Side chains at the interface of a 14-3-3 minibinder

A lone tryptophan sits among arginines on the helical surface of our target, a eukaryotic 14-3-3 domain-containing protein. Facing it is a 65-residue minibinder.

Target sequence: MEKEREQQVYLARLAEQAERYDEMVEAMKSVAKLDVELTVEERNLLSVGYKNVIGARRASWRILSSIEQKEEAKGNEQNVKRIKDYRQRVEDELSKICNDILSVIDKHLIPSSSTGESTVFYYKMKGDYFRYLAEFKAGDDRKEAADQSLKAYEVR

Starting binder: DEIAKFLIISLENADDEDDFEFAEFIIKFEAEESDSPEAKEYLEEMGDGDWSKEDLYKLIELMEQ

Computed backbone of the complex, before any changes:
């Protein structure tokens, strides 16, 4: 357990330097699933990994939304439909990533947290990833994500 | 108004430039979709210039009334 943990943390450090953020996330998820209190470094590695993974998709979503607005203003209905279809695939990825880290937080990180510092960290993360869900969702789904974000930030 | 609360918290919890740019994006989007003529006028007045946190807070305030 200690040897496996140290190996995964080292892999996460390498993955960060190599800009391989999917692998960075998988390594730190393995550490989180050991159900032990994470160190400051481990919490930061987990956070950086997920921030880069989600950040790429958040940027893609903004770009596609901007292109859609321009094409709609031009009346290019076929292009608007194609852009919406492509953006939907990015939104599916955003949902999977957000739900993945939110599940890890709820099932492994908060239950293993015993300090005020780590608890504040995890509830801030929870607020963040619900916020990211609310950035692209619509209607009742957006309202629910926004409410969950607010509740999480208020706990910390 | 829960939307306004969310927009304010999004701006307050922006940790880096990407978060701030996204908060700016979503706040402007909500202002354009709002029924507030004051918010829409402010959005046009400020245009594509550099928006500060204070500018965005004012836009949110105008959306509320």
């Amino acid at each position: 357990m200690e040897k496996e943990r140290e190996q995964q943390v080292y892999l996460a450090r390498l993955a960060e330097q190599a800009e391989r953020y999917d692998e960075m996330v998988e390594a730190m998820k393995s550490v989180a699933k050991l159900d032990v209190e994470l160190t400051v470094e481990e919490r930061n590695l987990l956070s950086v990994g997920y921030k880069n993974v989600i950040g790429a998709r958040r940027a893609s979503w903004r770009i596609l939304s901007s292109i859609e607005q321009k094409e709609e203003a031009k009346g290019n209905e076929q292009n608007v439909k194609r852009i919406k279809d492509y953006r939907q695939r990015v939104e599916d990825e955003l949902s999977k990533i957000c739900n993945d880290i939110l599940s890890v937080i709820d099932k492994h990180l908060i239950p293993s947290s015993s300090t005020g510092e780590s608890t504040v960290f995890y509830y801030k993360m929870k607020g963040d990833y619900f916020r990211y869900l609310a950035e692209f969702k619509a209607g009742d789904d957006r309202k629910e994500a926004a409410d969950q974000s607010l509740k999480a930030y208020e706990v910390r | 108004d829960e939307i306004a609360k969310f927009l304010i918290i999004s701006l307050e919890n922006a940790d880096d430039e990407d978060d701030f740019e996204f908060a700016e994006f979503i706040i402007k989007f909500e202002a354009e979709e709002s029924d507030s003529p004051e918010a829409k006028e402010y959005l046009e007045e400020m245009g594509d210039g550099d928006w500060s946190k204070e500018d965005l807070y004012k836009l949110i305030e105008l959306m509320e009334q």

Every structure and every effect on binding here is computed rather than measured. Each round mutates the parent, the best binder so far, and only an improvement replaces it. Mutated positions always belong to the binder.

1. With methionine in place of Ile9 and valine in place of Asn13, both in helix 1, is binding increased, decreased or unchanged? Prediction: about unchanged. Met9 still rests against target Leu150 and Tyr153. Val13 trades hydrogen bonds with target Arg131 and Arg156 for packing on Arg131, while binder Asp19 switches a salt bridge from target Lys51 to Arg131. Gains may offset losses.

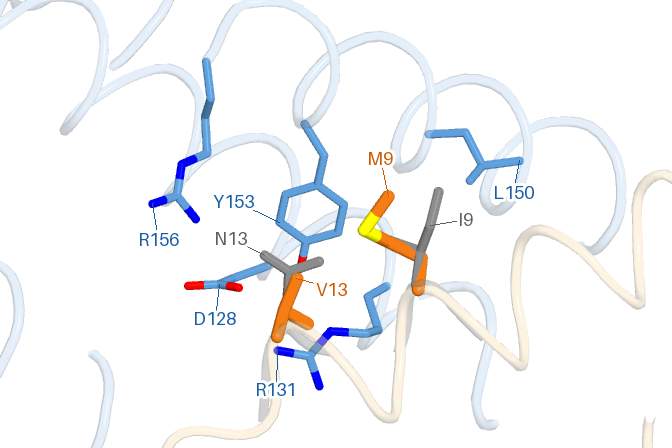
Methionine in place of Ile9 and valine in place of Asn13 (old gray, new orange), near target Arg131, Leu150 and Tyr153 (blue). Only one of the repeated predictions is pictured each time, with dashes for its possible hydrogen bonds; some don't hold up in repeat predictions, and the text doesn't count them.

2. Do arginine in place of Phe6 and glutamine in place of Asp15 render the binder less effective? Prediction: yes, far less. In the parent, Phe6 in helix 1 nestles against target Arg131, Ala134 and Ala146, and Asp15 in the loop pairs with target Lys124. The variant cannot be placed reliably, but a positive charge plausibly suits Phe6's surroundings poorly.

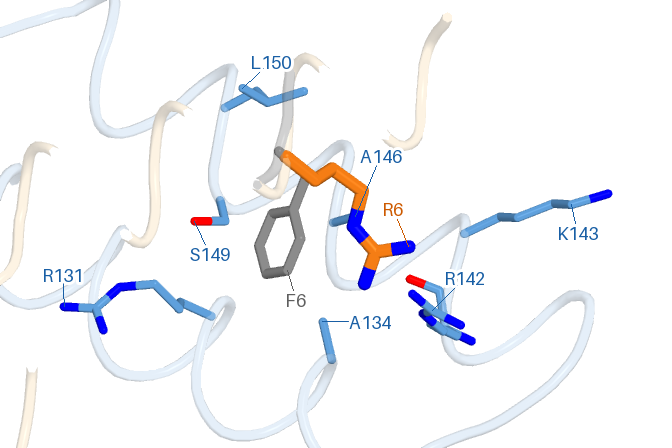
Arginine in place of Phe6, overlaid on the parent's pose near target Arg131, Ala134 and Ala146.

3. Do proline in place of Phe6 and alanine in place of Asp15 improve binding? Prediction: no, it is much worse. No trustworthy pose emerges. Proline removes the aromatic ring and may distort helix 1, and alanine cannot form the loop's salt bridge.

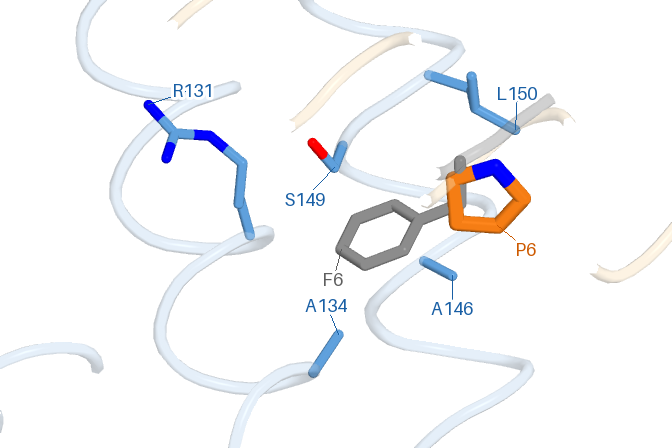
Proline in place of Phe6, overlaid on the parent's pose near target Arg131, Ala134 and Ala146.

4. What are glutamine in place of Phe6 and glutamine in place of Asp19 likely to do to binding? Prediction: diminish it greatly. The parent's Asp19, in helix 2, pairs with target Lys51 and Arg58; the variant's pose is uncertain. These three large setbacks all remove Phe6, suggesting that its ring matters, though none isolates it.

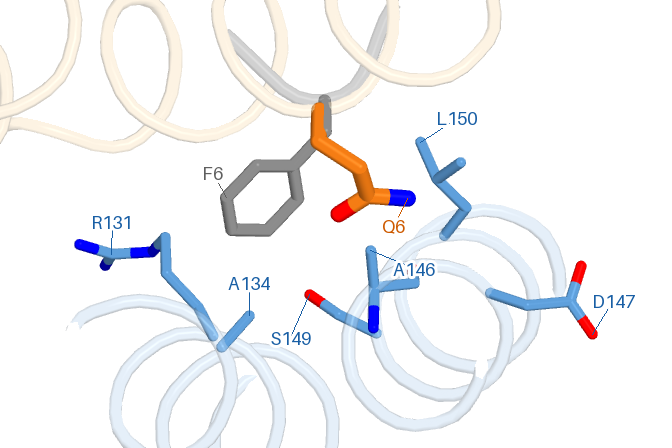
Glutamine in place of Phe6, overlaid on the parent's pose near target Arg131, Ala134 and Ala146.

5. Any binding penalty from alanine in place of Asp19 and proline in place of Glu21? Prediction: yes, a penalty. The acids that paired with target Lys51, Arg58 and Arg62 are gone, and proline may strain helix 2. Without a dependable pose, either explanation is tentative.

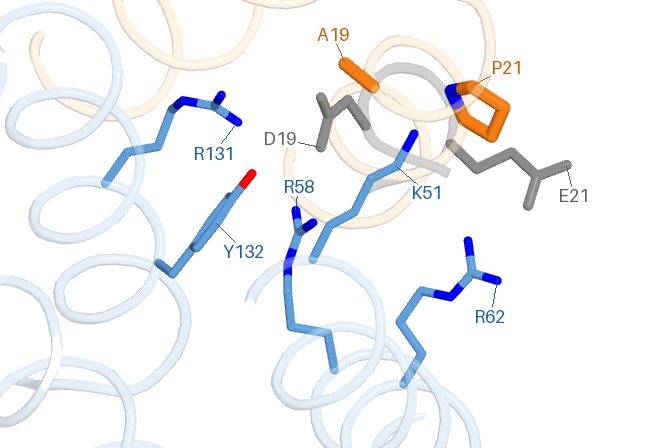
Alanine in place of Asp19 and proline in place of Glu21, with target Lys51, Arg58 and Arg62.

6. How would you classify binding with leucine in place of Asn13 and glutamine in place of Glu30? Prediction: decreased. Leucine lacks asparagine's hydrogen-bonding amide, and glutamine lacks the charge that links Glu30, in helix 2, to target Arg142. The pose is unresolved, as is each mutation's share.

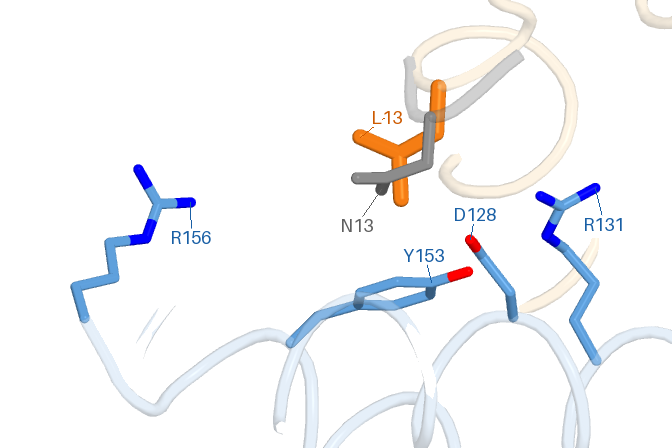
Leucine in place of Asn13, with target Arg131, Tyr153 and Arg156.

7. Do leucine in place of Phe22 and lysine in place of Phe25 make the binder less effective? Prediction: yes, less effective. Both helix 2 rings lie against target Trp61 and Arg62. Leu22 keeps those contacts, but Lys25 keeps only Trp61, perhaps because Arg62 repels it.

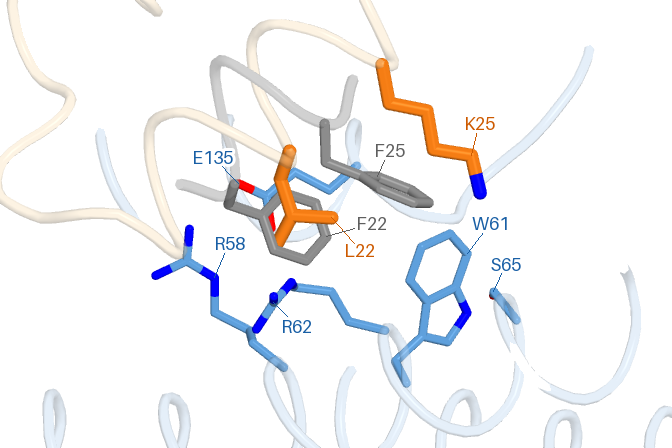
Leucine in place of Phe22 and lysine in place of Phe25, beside target Trp61 and Arg62.

8. Do isoleucine in place of Lys5 and isoleucine in place of Glu21 help binding? Prediction: no, it stays about the same. Position 5 only grazes target Leu150 either way. Ile21 leans on target Arg62 instead of forming a salt bridge, so that bridge looks dispensable.

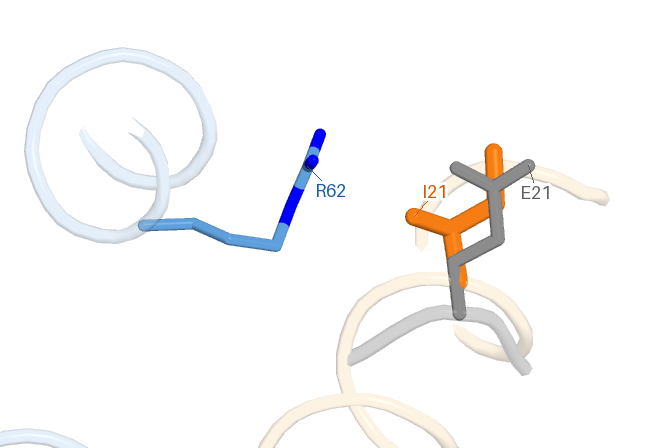
Isoleucine in place of Glu21, beside target Arg62.

9. What should isoleucine in place of Phe22 and methionine in place of Ile26 do to binding? Prediction: likely enhance it. Ile22 leaves target Trp61 for Arg58, retaining Arg62 and Glu135, and Met26 keeps the Glu135 contact. Binder Asp19 gains a salt bridge to target Arg131, and binder Phe25 reaches target Ser66. Helix 2 may seat better, and both mutations enter the parent.

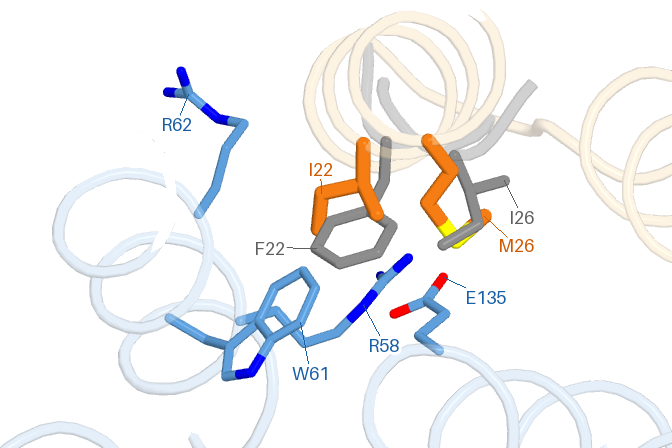
Isoleucine in place of Phe22 and methionine in place of Ile26, near target Arg58, Trp61 and Glu135.

10. Any penalty from aspartate in place of Glu2 and aspartate in place of Asn13? Prediction: yes, a large one. Asp2 loses contact with target Lys143. Asp13 pairs with target Arg156 but gives up the Arg131 hydrogen bond and sits near target Asp128, where repulsion may outweigh the gain.

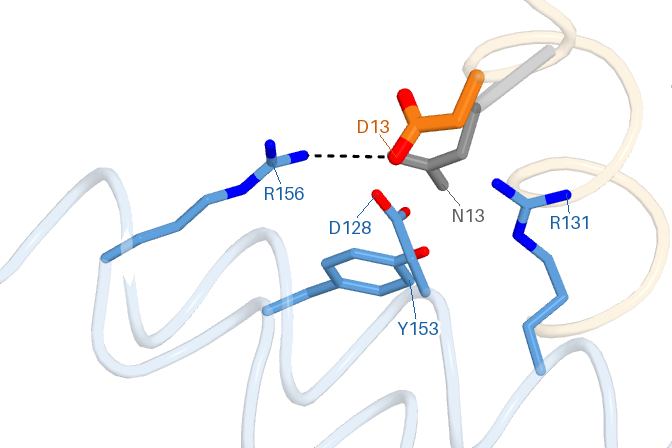
Aspartate in place of Asn13, near target Asp128, Arg131 and Arg156.

11. Is binding increased, decreased or unchanged by tyrosine in place of Asp16 and serine in place of Phe25? Prediction: sharply decreased. The loop's salt bridge to target Lys51 becomes simple packing. Serine, probably too small, makes no lasting contact where Phe25 covered target Trp61, Arg62, Ser65 and Ser66.

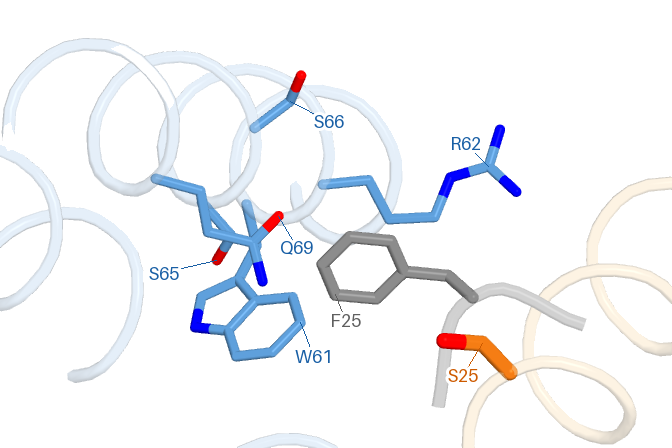
Serine in place of Phe25, with target Trp61, Arg62, Ser65 and Ser66.

12. Do glutamine in place of Asp16 and tyrosine in place of Phe25 render the binder less effective? Prediction: yes, much less. Gln16 touches target Lys51 without a salt bridge, and Tyr25 reaches target Gln69 but leaves Arg62 and Ser66. Keeping a ring is not enough; the lost charge or the added hydroxyl could be responsible.

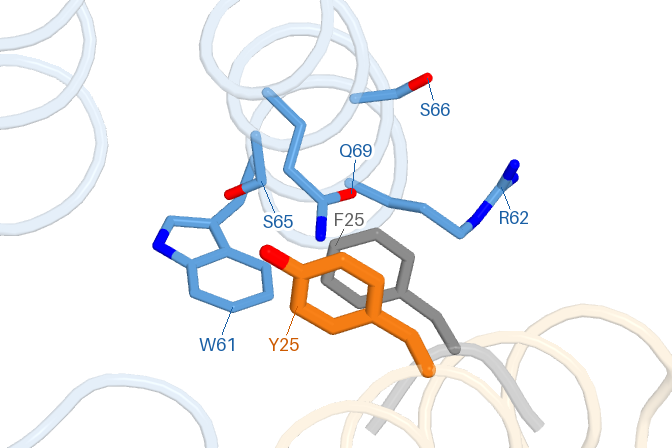
Tyrosine in place of Phe25, near target Trp61, Ser65 and Gln69.

13. Do arginine in place of Ile22 and isoleucine in place of Met26 strengthen binding? Prediction: no, it is far worse. The binder shifts, bringing both residues onto target Tyr153 and Arg22 near target Lys124. Arginine is probably unwelcome in the old spot beside target Arg58 and Arg62.

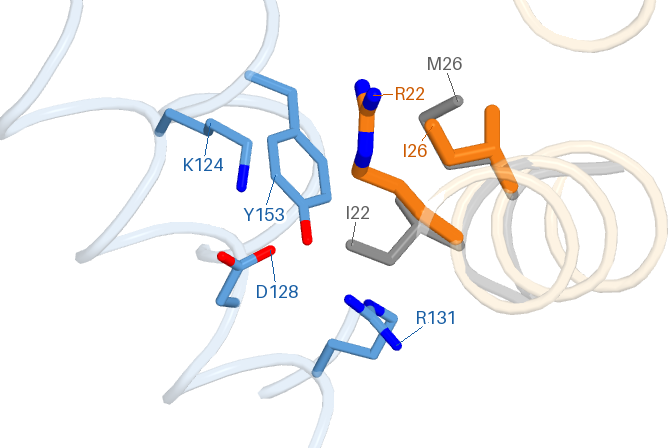
Arginine in place of Ile22 and isoleucine in place of Met26, near target Lys124 and Tyr153, with the parent superimposed.

14. What are aspartate in place of Glu21 and isoleucine in place of Met26 likely to do to binding? Prediction: enhance it. The shorter Asp21 drops the salt bridge to target Arg62, while Ile26 touches target Trp61 as well as Glu135. Both are carried forward, restoring the original residue at 26. This also points to arginine as the trouble in round 13.

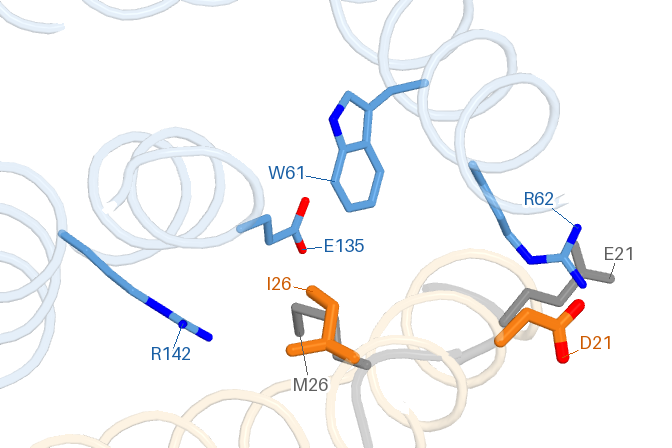
Aspartate in place of Glu21 and isoleucine in place of Met26, near target Trp61, Arg62 and Glu135.

15. Any cost to arginine in place of Ile26 and tyrosine in place of Glu30? Prediction: yes, a heavy one. The binder docks differently, with Arg26 against target Leu150 and Tyr30 lacking a steady partner. Losing both the packing on target Trp61 and the salt bridge to Arg142 may unseat helix 2.

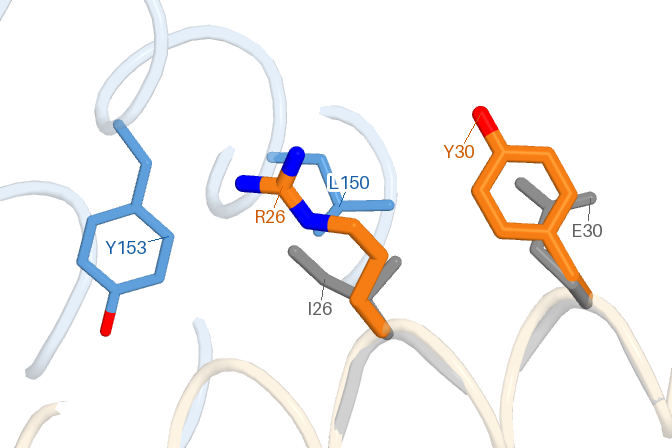
Arginine in place of Ile26 and tyrosine in place of Glu30, with target Leu150 and Tyr153 and the parent superimposed.

16. How would you classify binding with glutamate in place of Asp16 and glutamate in place of Asp19? Prediction: greatly decreased. In a different pose, the salt bridges to target Lys51 and Arg58 vanish, and Glu19 pairs with target Arg156 instead. Charge is conserved, so side-chain length probably matters at one or both positions.

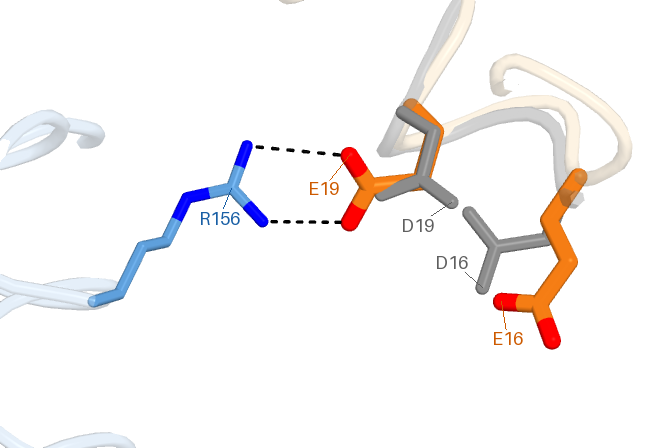
Glutamate in place of both Asp16 and Asp19, with target Arg156 and the parent superimposed.

17. Do tyrosine in place of Ile3 and glutamate in place of Ser10 improve binding? Prediction: no, it is much worse. Again the pose changes. Position 3 leaves target Arg142, and position 10, formerly just brushing target Arg131, pairs with Arg156. The larger side chains may not fit helix 1's original seat.

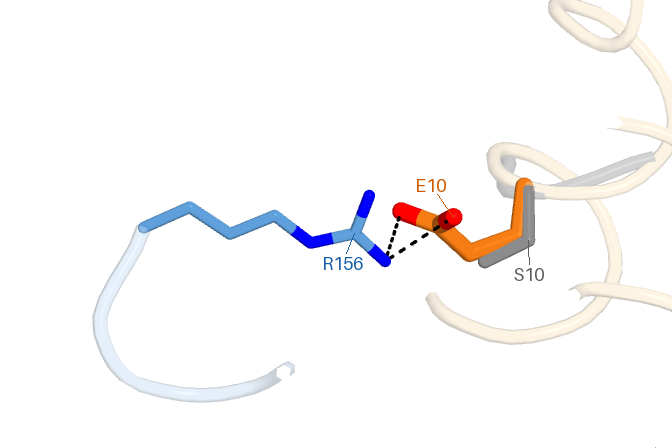
Glutamate in place of Ser10, beside target Arg156, with the parent superimposed.

18. What should threonine in place of Glu2 and alanine in place of Ile9 do to binding? Prediction: likely enhance it. Thr2 exchanges target Lys143 for Ala146 and Asp147. Ala9 largely withdraws from target Leu150 and Tyr153, while binder Lys5 settles onto Leu150. Removing an acid near target Asp147 may help, as may trimming bulk; the pair joins the parent.

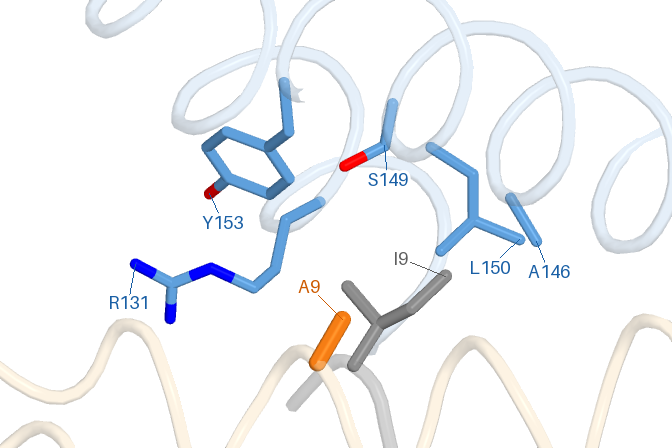
Alanine in place of Ile9, near target Leu150 and Tyr153.

19. Any penalty from leucine in place of Phe25 and tryptophan in place of Glu30? Prediction: essentially none, and no bonus either. Leu25 retains only target Arg62, and Trp30 lies against target Arg142 instead of forming a salt bridge. Binder Asp21 gains a bridge to Arg62, which may compensate.

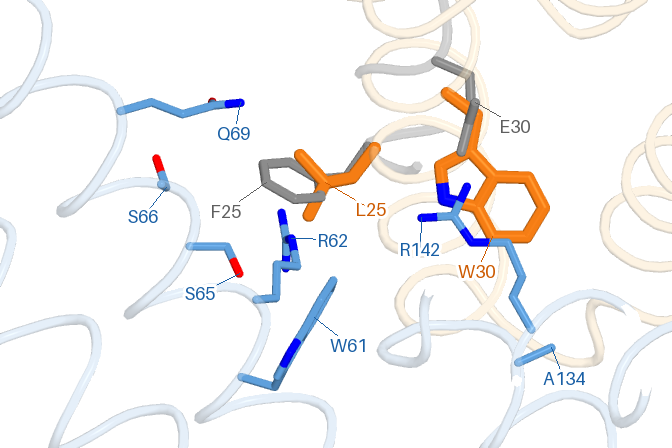
Leucine in place of Phe25 and tryptophan in place of Glu30, with target Trp61, Arg62 and Arg142.

The best design comes from round 18 and is predicted to bind far better than the start, from which it differs by Thr2, Ala9, Asp21 and Ile22.

Final binder: DTIAKFLIASLENADDEDDFDIAEFIIKFEAEESDSPEAKEYLEEMGDGDWSKEDLYKLIELMEQ

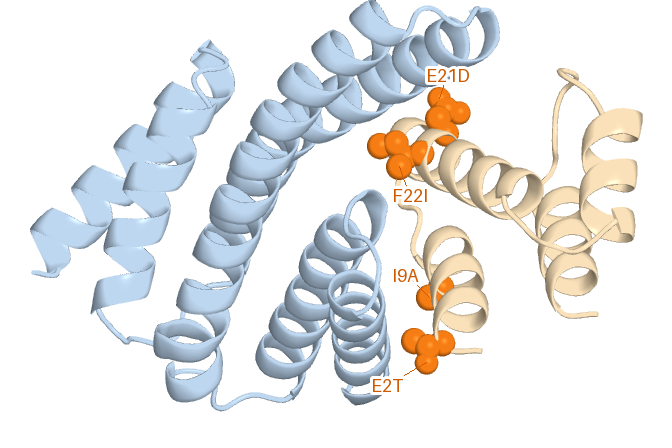
The final complex, with the target pale blue, the binder pale orange and side chains that differ from the start as orange spheres.

What does this target want? In helix 1, the predictions favor Phe6 against target Arg131, Ala134 and Ala146, a neutral residue such as Asn13 beside target Tyr153, and the small pair Thr2 and Ala9. They favor short acids at binder positions 15, 16 and 19, facing target Lys124, Lys51 and Arg58. In helix 2, they favor hydrophobic Ile22, Phe25 and Ile26 across target Trp61, Arg62 and Glu135, with some latitude at 21, 25 and 30. Because the mutations come in pairs, individual blame remains an inference, but the predictions argue against removing Phe6, neutralizing or lengthening those acids, adding an acid at 13, or placing positive charge at 22, 25 or 26.